The starting design is a helical minibinder of 82 residues. It lays its first helix across a largely hydrophobic patch on its target, an antitoxin Xre/MbcA/ParS-like toxin-binding domain-containing protein from Gammaproteobacteria.

Target: MRTTSEKTVKQRMILAKAVLAAAERLGLTQDQLALILSIDSVKTLTSLELDPTSKQGELALTLIRITISLDALTGGDTAWMQHFMKLPNKLTADIPMEQIQNTQGLATILQFVEGLQAKL

Starting design: SIDEELAAAIRKVAFEILLDNPDTEQEFGRSLKRSARELRRLAKKSDDPELRAFSRRLVSIAASFDDPDAFKRARQEFEESF

The two are predicted to dock like this:
């Protein structure tokens, strides 16, 4: 009999894998990812456990949403996704890679990419 | 469908134009020109006048890439339409 506990473990594993993949697509180092998620070490993620209802899980979901929108905007072009992250952007008022390293900046970048995707 | 391919091409060129470009590498300029050429090709196949008009506007902006003052002006005008 499957339990709520077993389903929860699967969800935590899926989220951890997804955010690691998103970080790779965006060109984030493991140290940058740890800072973005407000975790002490990426070892939390390498244990494949990230609670989607936690603060860290919400930050991970936000990063994943940014990655999905950039994927749609670039047609899956990883080089353009990383270009967007690394260069100054007048519409977001700074460098997105640096902006996502705090919660307000992460929200700003999410709003920008999802908003642009919706308009285009 | 042709219109789905066209919409994706429009998004890609629009996104590439909107990136702030004082430091864009030459390879990304060549990517913009390539993407604009594909956009023009797809637009010729569409019967949707609004998609065609938007495509022509984006192709025109991309064509100005090698003239930095012209490109900056065209991009600024495009940004103001958001």
């Amino acid at each position: 009999m499957r339990t709520t506990s077993e389903k929860t473990v699967k969800q935590r594993m899926i989220l951890a894998k997804a955010v690691l993949a998103a970080a790779e697509r965006l060109g984030l180092t493991q140290d940058q990812l740890a800072l973005i998620l407000s975790i002490d070490s990426v070892k939390t993620l390498t244990s494949l456990e990230l609670d989607p209802t936690s603060k860290q899980g919400e930050l991970a979901l936000t990063l994943i949403r940014i990655t999905i929108s950039l994927d749609a905007l670039t047609g899956g072009d990883t080089a353009w996704m990383q270009h967007f992250m690394k260069l100054p952007n007048k519409l977001t008022a700074d460098i997105p890679m640096e902006q996502i390293q705090n919660t307000q900046g992460l929200a700003t970048i999410l709003q920008f990419v999802e908003g642009l995707q919706a308009k285009l | 469908s042709i219109d789905e391919e066209l919409a994706a091409a429009i998004r890609k060129v629009a996104f590439e134009i909107l990136l702030d470009n004082p430091d864009t590498e030459q390879e990304f300029g060549r990517s913009l020109k390539r993407s604009a050429r594909e956009l023009r090709r797809l637009a010729k196949k569409s019967d949707d006048p609004e998609l065609r008009a938007f495509s022509r506007r984006l192709v025109s902006i991309a064509a100005s890439f090698d003239d930095p003052d012209a490109f900056k002006r065209a991009r600024q005008e495009f940004e103001e339409s958001f």

All structures and binding outcomes here are computer predictions, not measurements. The binder's Phe15, Leu18 and Leu19 meet the target's leucines and aromatic rings, while its second helix leans on target Trp80 and His83. Every swap is in the binder.

## Step 1: Glu16

Glu16 hydrogen-bonds to the target's Trp80 and rests against it. What does aspartate in place of Glu16 do?

The variant is predicted to bind more weakly, has no reliable pose and is dropped. Aspartate keeps the charge but is one carbon shorter, so it may not reach the ring's NH.

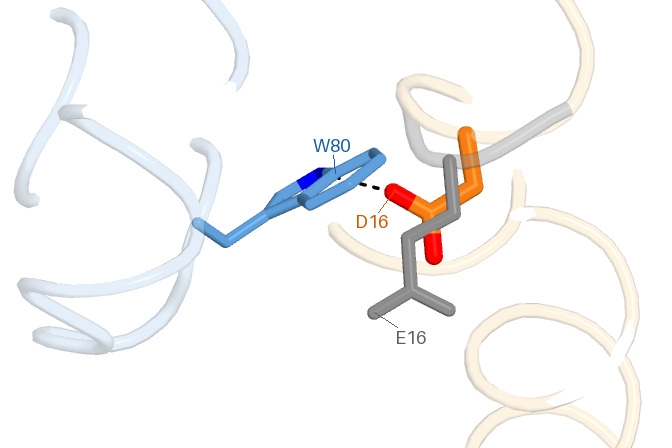
Aspartate in place of Glu16 by target Trp80, with the old side chain gray, the new one orange and target residues blue. In every panel, a dashed line is a polar contact in that particular model; only those that persist from model to model count as bonds in the text.

## Step 2: Arg11

Arg11 lies against the target's Leu120. How does leucine in place of Arg11 fare?

Predicted binding is reduced, so arginine stays. No dependable pose shows why, though arginine's length or charge may matter.

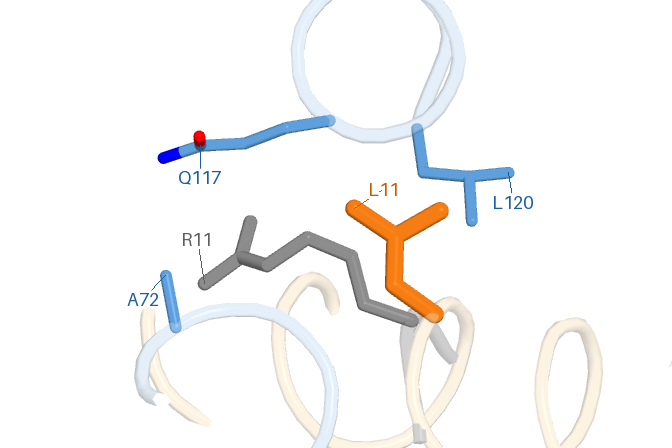
Leucine in place of Arg11, overlaid on the earlier pose, with target Ala72, Gln117 and Leu120.

## Step 3: Leu18 and Leu19

Leu18 touches target Leu91 and Leu116, and Leu19 touches target Trp80 and Phe84. What follows from tyrosine in place of Leu18 and isoleucine in place of Leu19?

This version is predicted to bind worse and is set aside, its placement uncertain. A bulky phenol or a side chain branched near the backbone could each fit poorly.

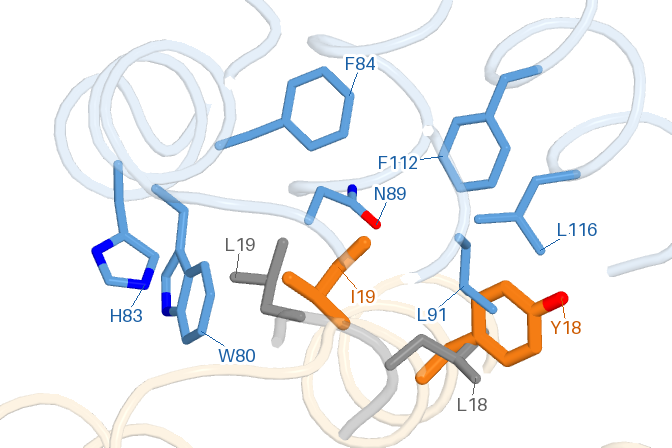
Tyrosine in place of Leu18 and isoleucine in place of Leu19, near target Trp80, Phe84, Leu91 and Leu116.

## Step 4: Lys12 and Phe28

Lys12 forms a salt bridge with target Asp77 and a hydrogen bond to the backbone of target Thr74. Phe28 sits against target Trp80 and His83. What about histidine in place of Lys12 with serine in place of Phe28?

The pair reduces predicted binding and is discarded. No clear pose emerges, but histidine is usually neutral and serine offers little surface, so either could be responsible.

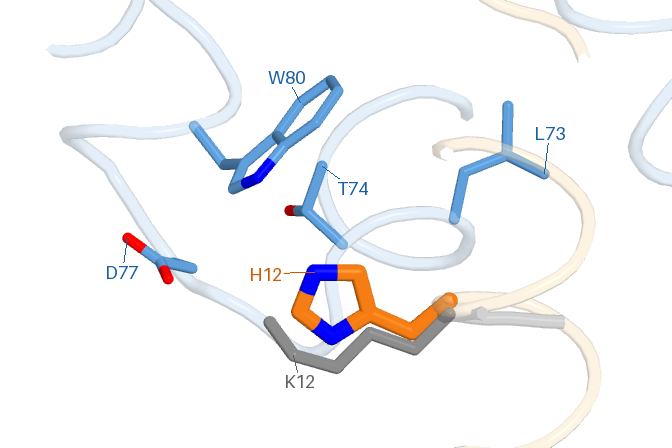
Histidine in place of Lys12, near target Thr74 and Asp77.

## Step 5: Phe15

Phe15 nestles among the target's Leu70, Leu73, Thr74, Phe84 and Leu116. What happens with glutamine in place of Phe15?

The design is predicted to bind more weakly, and phenylalanine stays. The pose is unresolved, but a polar amide probably suits this greasy pocket poorly.

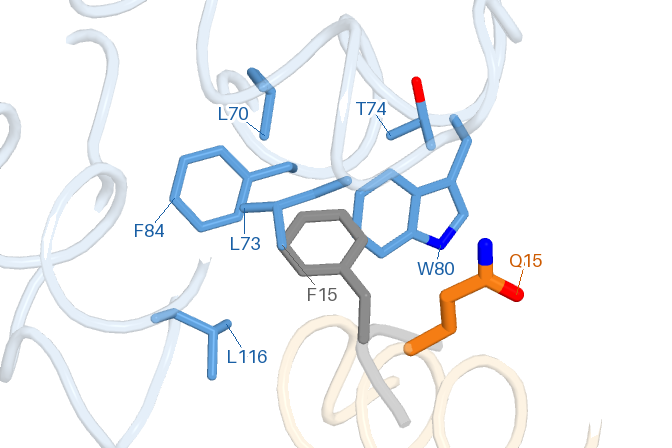
Glutamine in place of Phe15, among target Leu70, Leu73, Phe84 and Leu116.

## Step 6: Asp20 and Phe28

Asp20, in a loop, touches target Asn89 and Lys90, while Phe28 meets target Trp80 and His83. How do lysine in place of Asp20 and isoleucine in place of Phe28 compare?

Predicted binding is reduced, and neither is kept. Without a trustworthy pose, repulsion from target Lys90 and lost ring packing are only possibilities.

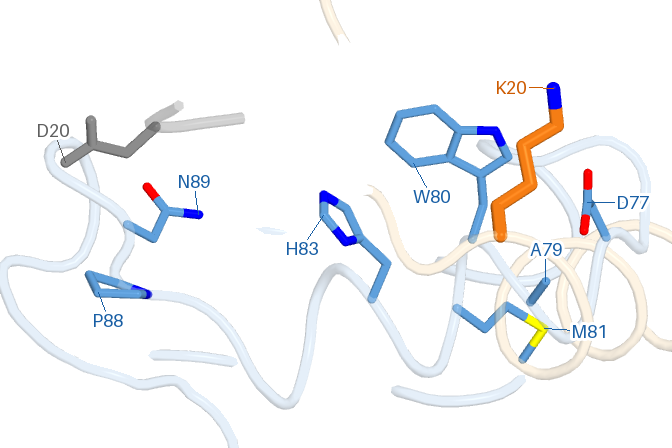
Lysine in place of Asp20, overlaid on the earlier pose, with target Trp80, His83 and Asn89.

## Step 7: Arg11 and Phe82

Arg11 touches target Leu120, and the binder's last residue, Phe82, touches target Leu116, Lys119 and Leu120. What comes of methionine in place of Arg11 and leucine in place of Phe82?

The result is predicted to bind worse and is dropped. It cannot be placed with confidence, and this step cannot separate the two swaps.

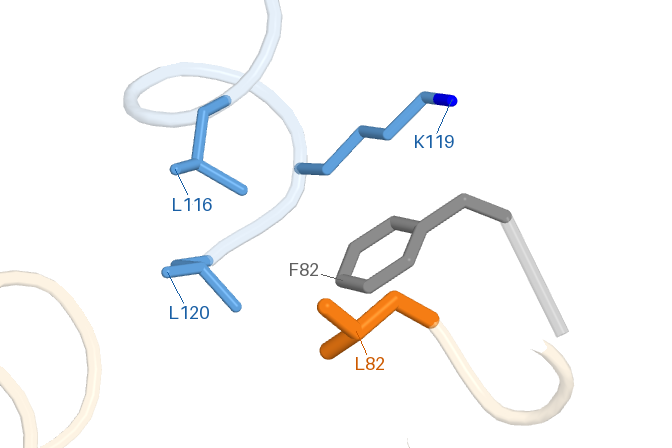
Leucine in place of Phe82, overlaid on the earlier pose, with target Leu116, Lys119 and Leu120.

## Step 8: Phe28

Phe28 leans on target Trp80 and His83. What does methionine in place of Phe28 do alone?

Predicted binding is essentially unchanged, so the start remains the best design so far. Methionine meets both rings, suggesting that an aromatic residue is not essential. Elsewhere, Leu19 loses touch with target Trp80, and Asp20 with target Lys90.

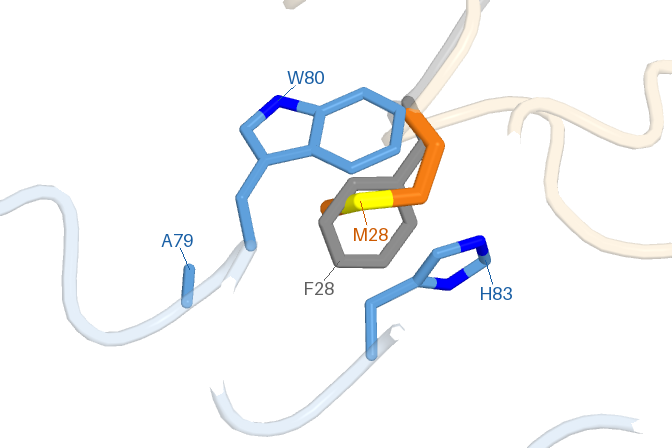
Methionine in place of Phe28, beside target Ala79, Trp80 and His83.

## Step 9: Phe54

Phe54, on the third helix, has no lasting contact with the target. Does arginine in place of Phe54 matter?

The variant is predicted to bind more tightly and becomes the best design so far. Arginine makes no consistent contact either, so the contacts do not explain the gain.

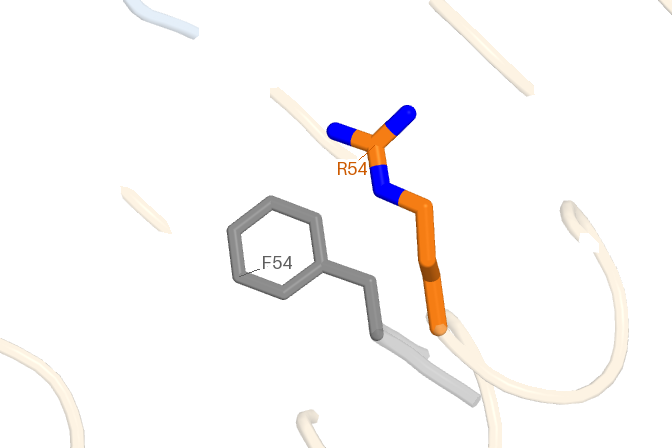
Arginine in place of Phe54, with no target residue close enough to draw.

## Step 10: Lys12 and Phe28

Lys12 now rests on target Thr74 and pairs with target Asp77, while Phe28 still meets target Trp80 and His83. What about histidine in place of Lys12 with leucine in place of Phe28?

Predicted binding is reduced, and both are discarded. The pose is uncertain. Histidine is shared with step 4, which hints at a cost to replacing lysine, but it is never tested alone.

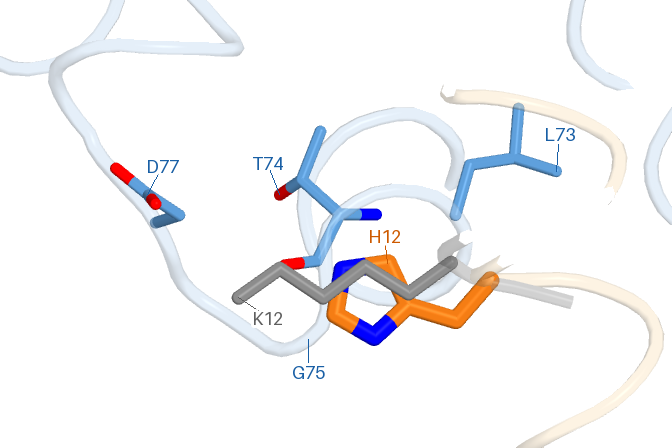
Histidine in place of Lys12, near target Leu73, Thr74 and Asp77.

## Step 11: Leu19

Leu19 now touches only the target's Phe84. How does methionine in place of Leu19 fare?

This design is predicted to bind far more tightly, and the swap is carried forward. Methionine reaches target Trp80, Phe84 and Phe112, probably because its longer, flexible chain fits between aromatic rings. Elsewhere, binder Asn21 hydrogen-bonds to the backbone of target Pro88, and binder Glu79 forms a salt bridge with target Lys90. Target Trp80 gains packing from binder Phe15 and loses it from binder Ser31.

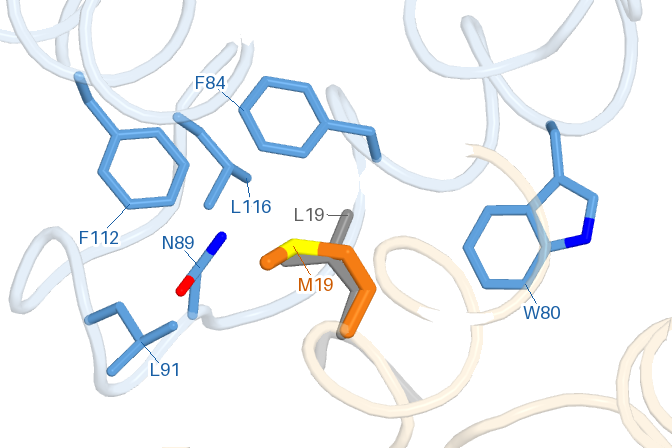
Methionine in place of Leu19, among target Trp80, Phe84 and Phe112.

## Step 12: Glu16

Glu16 still rests on target Trp80 and hydrogen-bonds to it. What does methionine in place of Glu16 do?

The variant is predicted to bind worse, so glutamate stays. Methionine keeps the packing but loses the hydrogen bond, a likely cost. Although Met19 gains target Leu91, Phe28 parts from target Ala79 and His83, and the salt bridge to target Lys90 disappears.

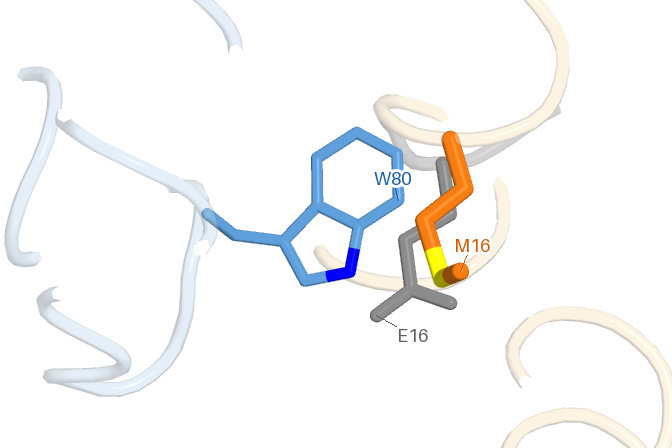
Methionine in place of Glu16, beside target Trp80.

## Step 13: Phe15 and Glu16

Phe15 fills its pocket and also touches target Trp80, the hydrogen-bond partner of Glu16. What follows from leucine in place of Phe15 and glutamine in place of Glu16?

Predicted binding is greatly reduced, and neither is kept. There is no reliable pose. Leucine may underfill the pocket, and neutral glutamine may accept a weaker hydrogen bond.

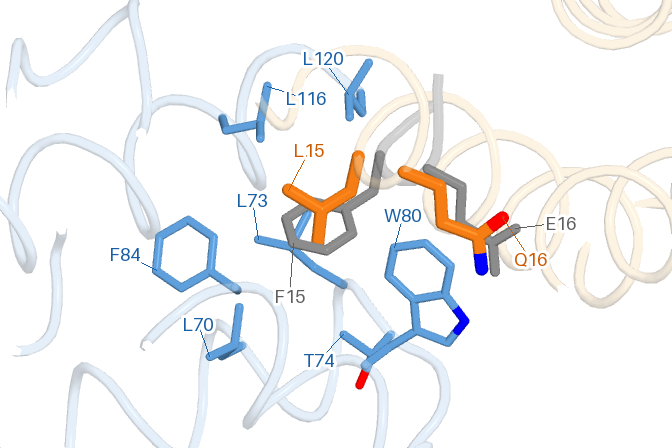
Leucine in place of Phe15 and glutamine in place of Glu16, near target Leu73, Trp80 and Phe84.

## Step 14: Asp20 and Phe82

Asp20 now has no stable target contact, and binder Phe82 touches target Lys119 and Leu120. What comes of valine in place of Asp20 and leucine in place of Phe82?

The variant is predicted to bind far better and becomes the best design so far. Val20 settles against target Trp80, which Phe15 and Met19 cease to touch, and binder Leu82 keeps only target Leu120. Binder Glu25 gains a hydrogen bond to target His83, while Asn21 loses its own. Valine's nonpolar contact may help, but neither swap is tested alone.

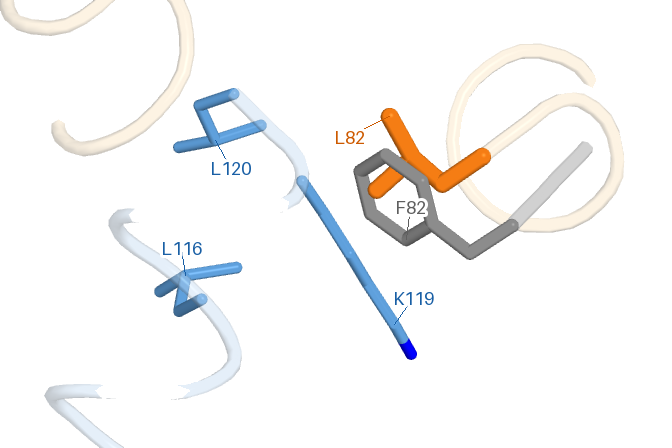
Leucine in place of Phe82, beside target Leu116, Lys119 and Leu120.

## Step 15: Phe15 and Glu16

Phe15 occupies its pocket, and Glu16 hydrogen-bonds to target Trp80 while lying near the like charge of target Asp77. How do valine in place of Phe15 and glutamine in place of Glu16 fare?

The design is predicted to bind more weakly and is dropped. Valine reaches only target Leu73, and Leu18 loses target Leu120. Glutamine still touches target Trp80, without the hydrogen bond. These losses probably outweigh any relief from repulsion.

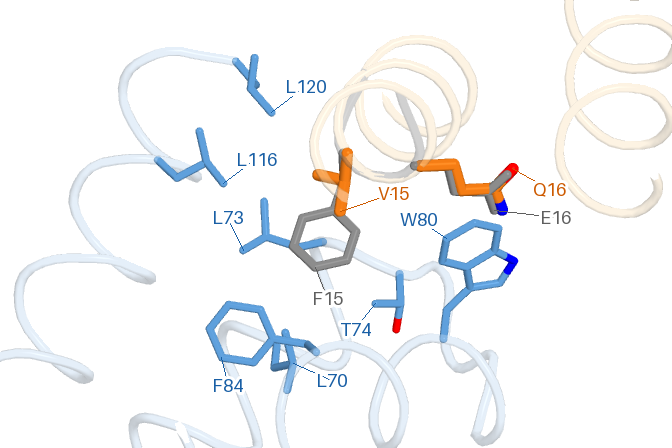
Valine in place of Phe15 and glutamine in place of Glu16, near target Leu73, Trp80 and Phe84.

## Step 16: Arg54

Arg54 now hydrogen-bonds to the backbone of target Leu120. What does lysine in place of Arg54 do?

Predicted binding is about the same, and arginine is retained. Lysine makes no persistent contact, suggesting that the hydrogen bond contributes little.

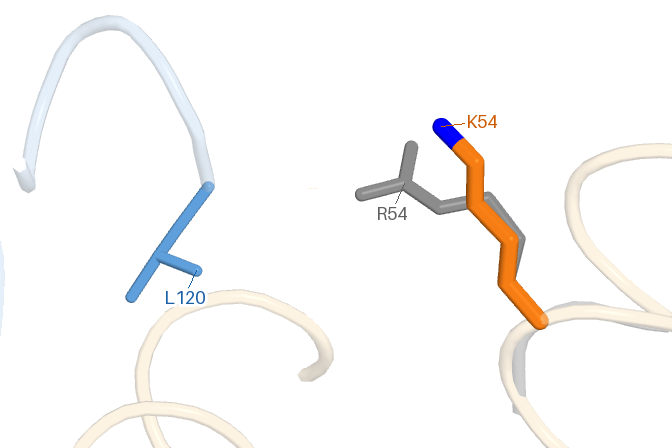
Lysine in place of Arg54, near target Leu120.

## What the predictions favor

The best design overall, from step 14, carries Met19, Val20, Arg54 and Leu82 and is predicted to bind far more tightly than the start.

Final design: SIDEELAAAIRKVAFEILMVNPDTEQEFGRSLKRSARELRRLAKKSDDPELRARSRRLVSIAASFDDPDAFKRARQEFEESL

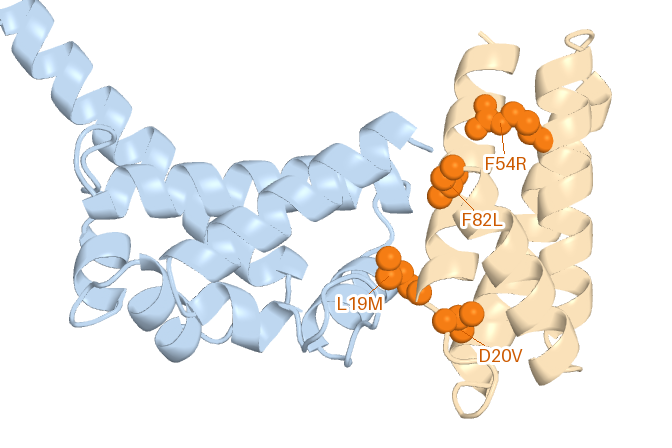
The final complex, with the target pale blue, the binder pale orange and side chains that differ from the start as orange spheres.

The predictions favor a binder whose first helix carries the interface: phenylalanine at 15 in the leucine-lined pocket, glutamate at 16 reaching target Trp80, leucine at 18, and flexible methionine at 19 against target Phe84 and Phe112. Around these, they favor arginine at 11, probably lysine at 12, phenylalanine or methionine at 28, arginine or lysine at 54, and valine at 20 together with leucine at 82.

They argue against glutamine at 15, aspartate or methionine at 16, and leucine at 11. Smaller hydrophobic residues at 15 also look unfavorable, though they appear only alongside a second swap.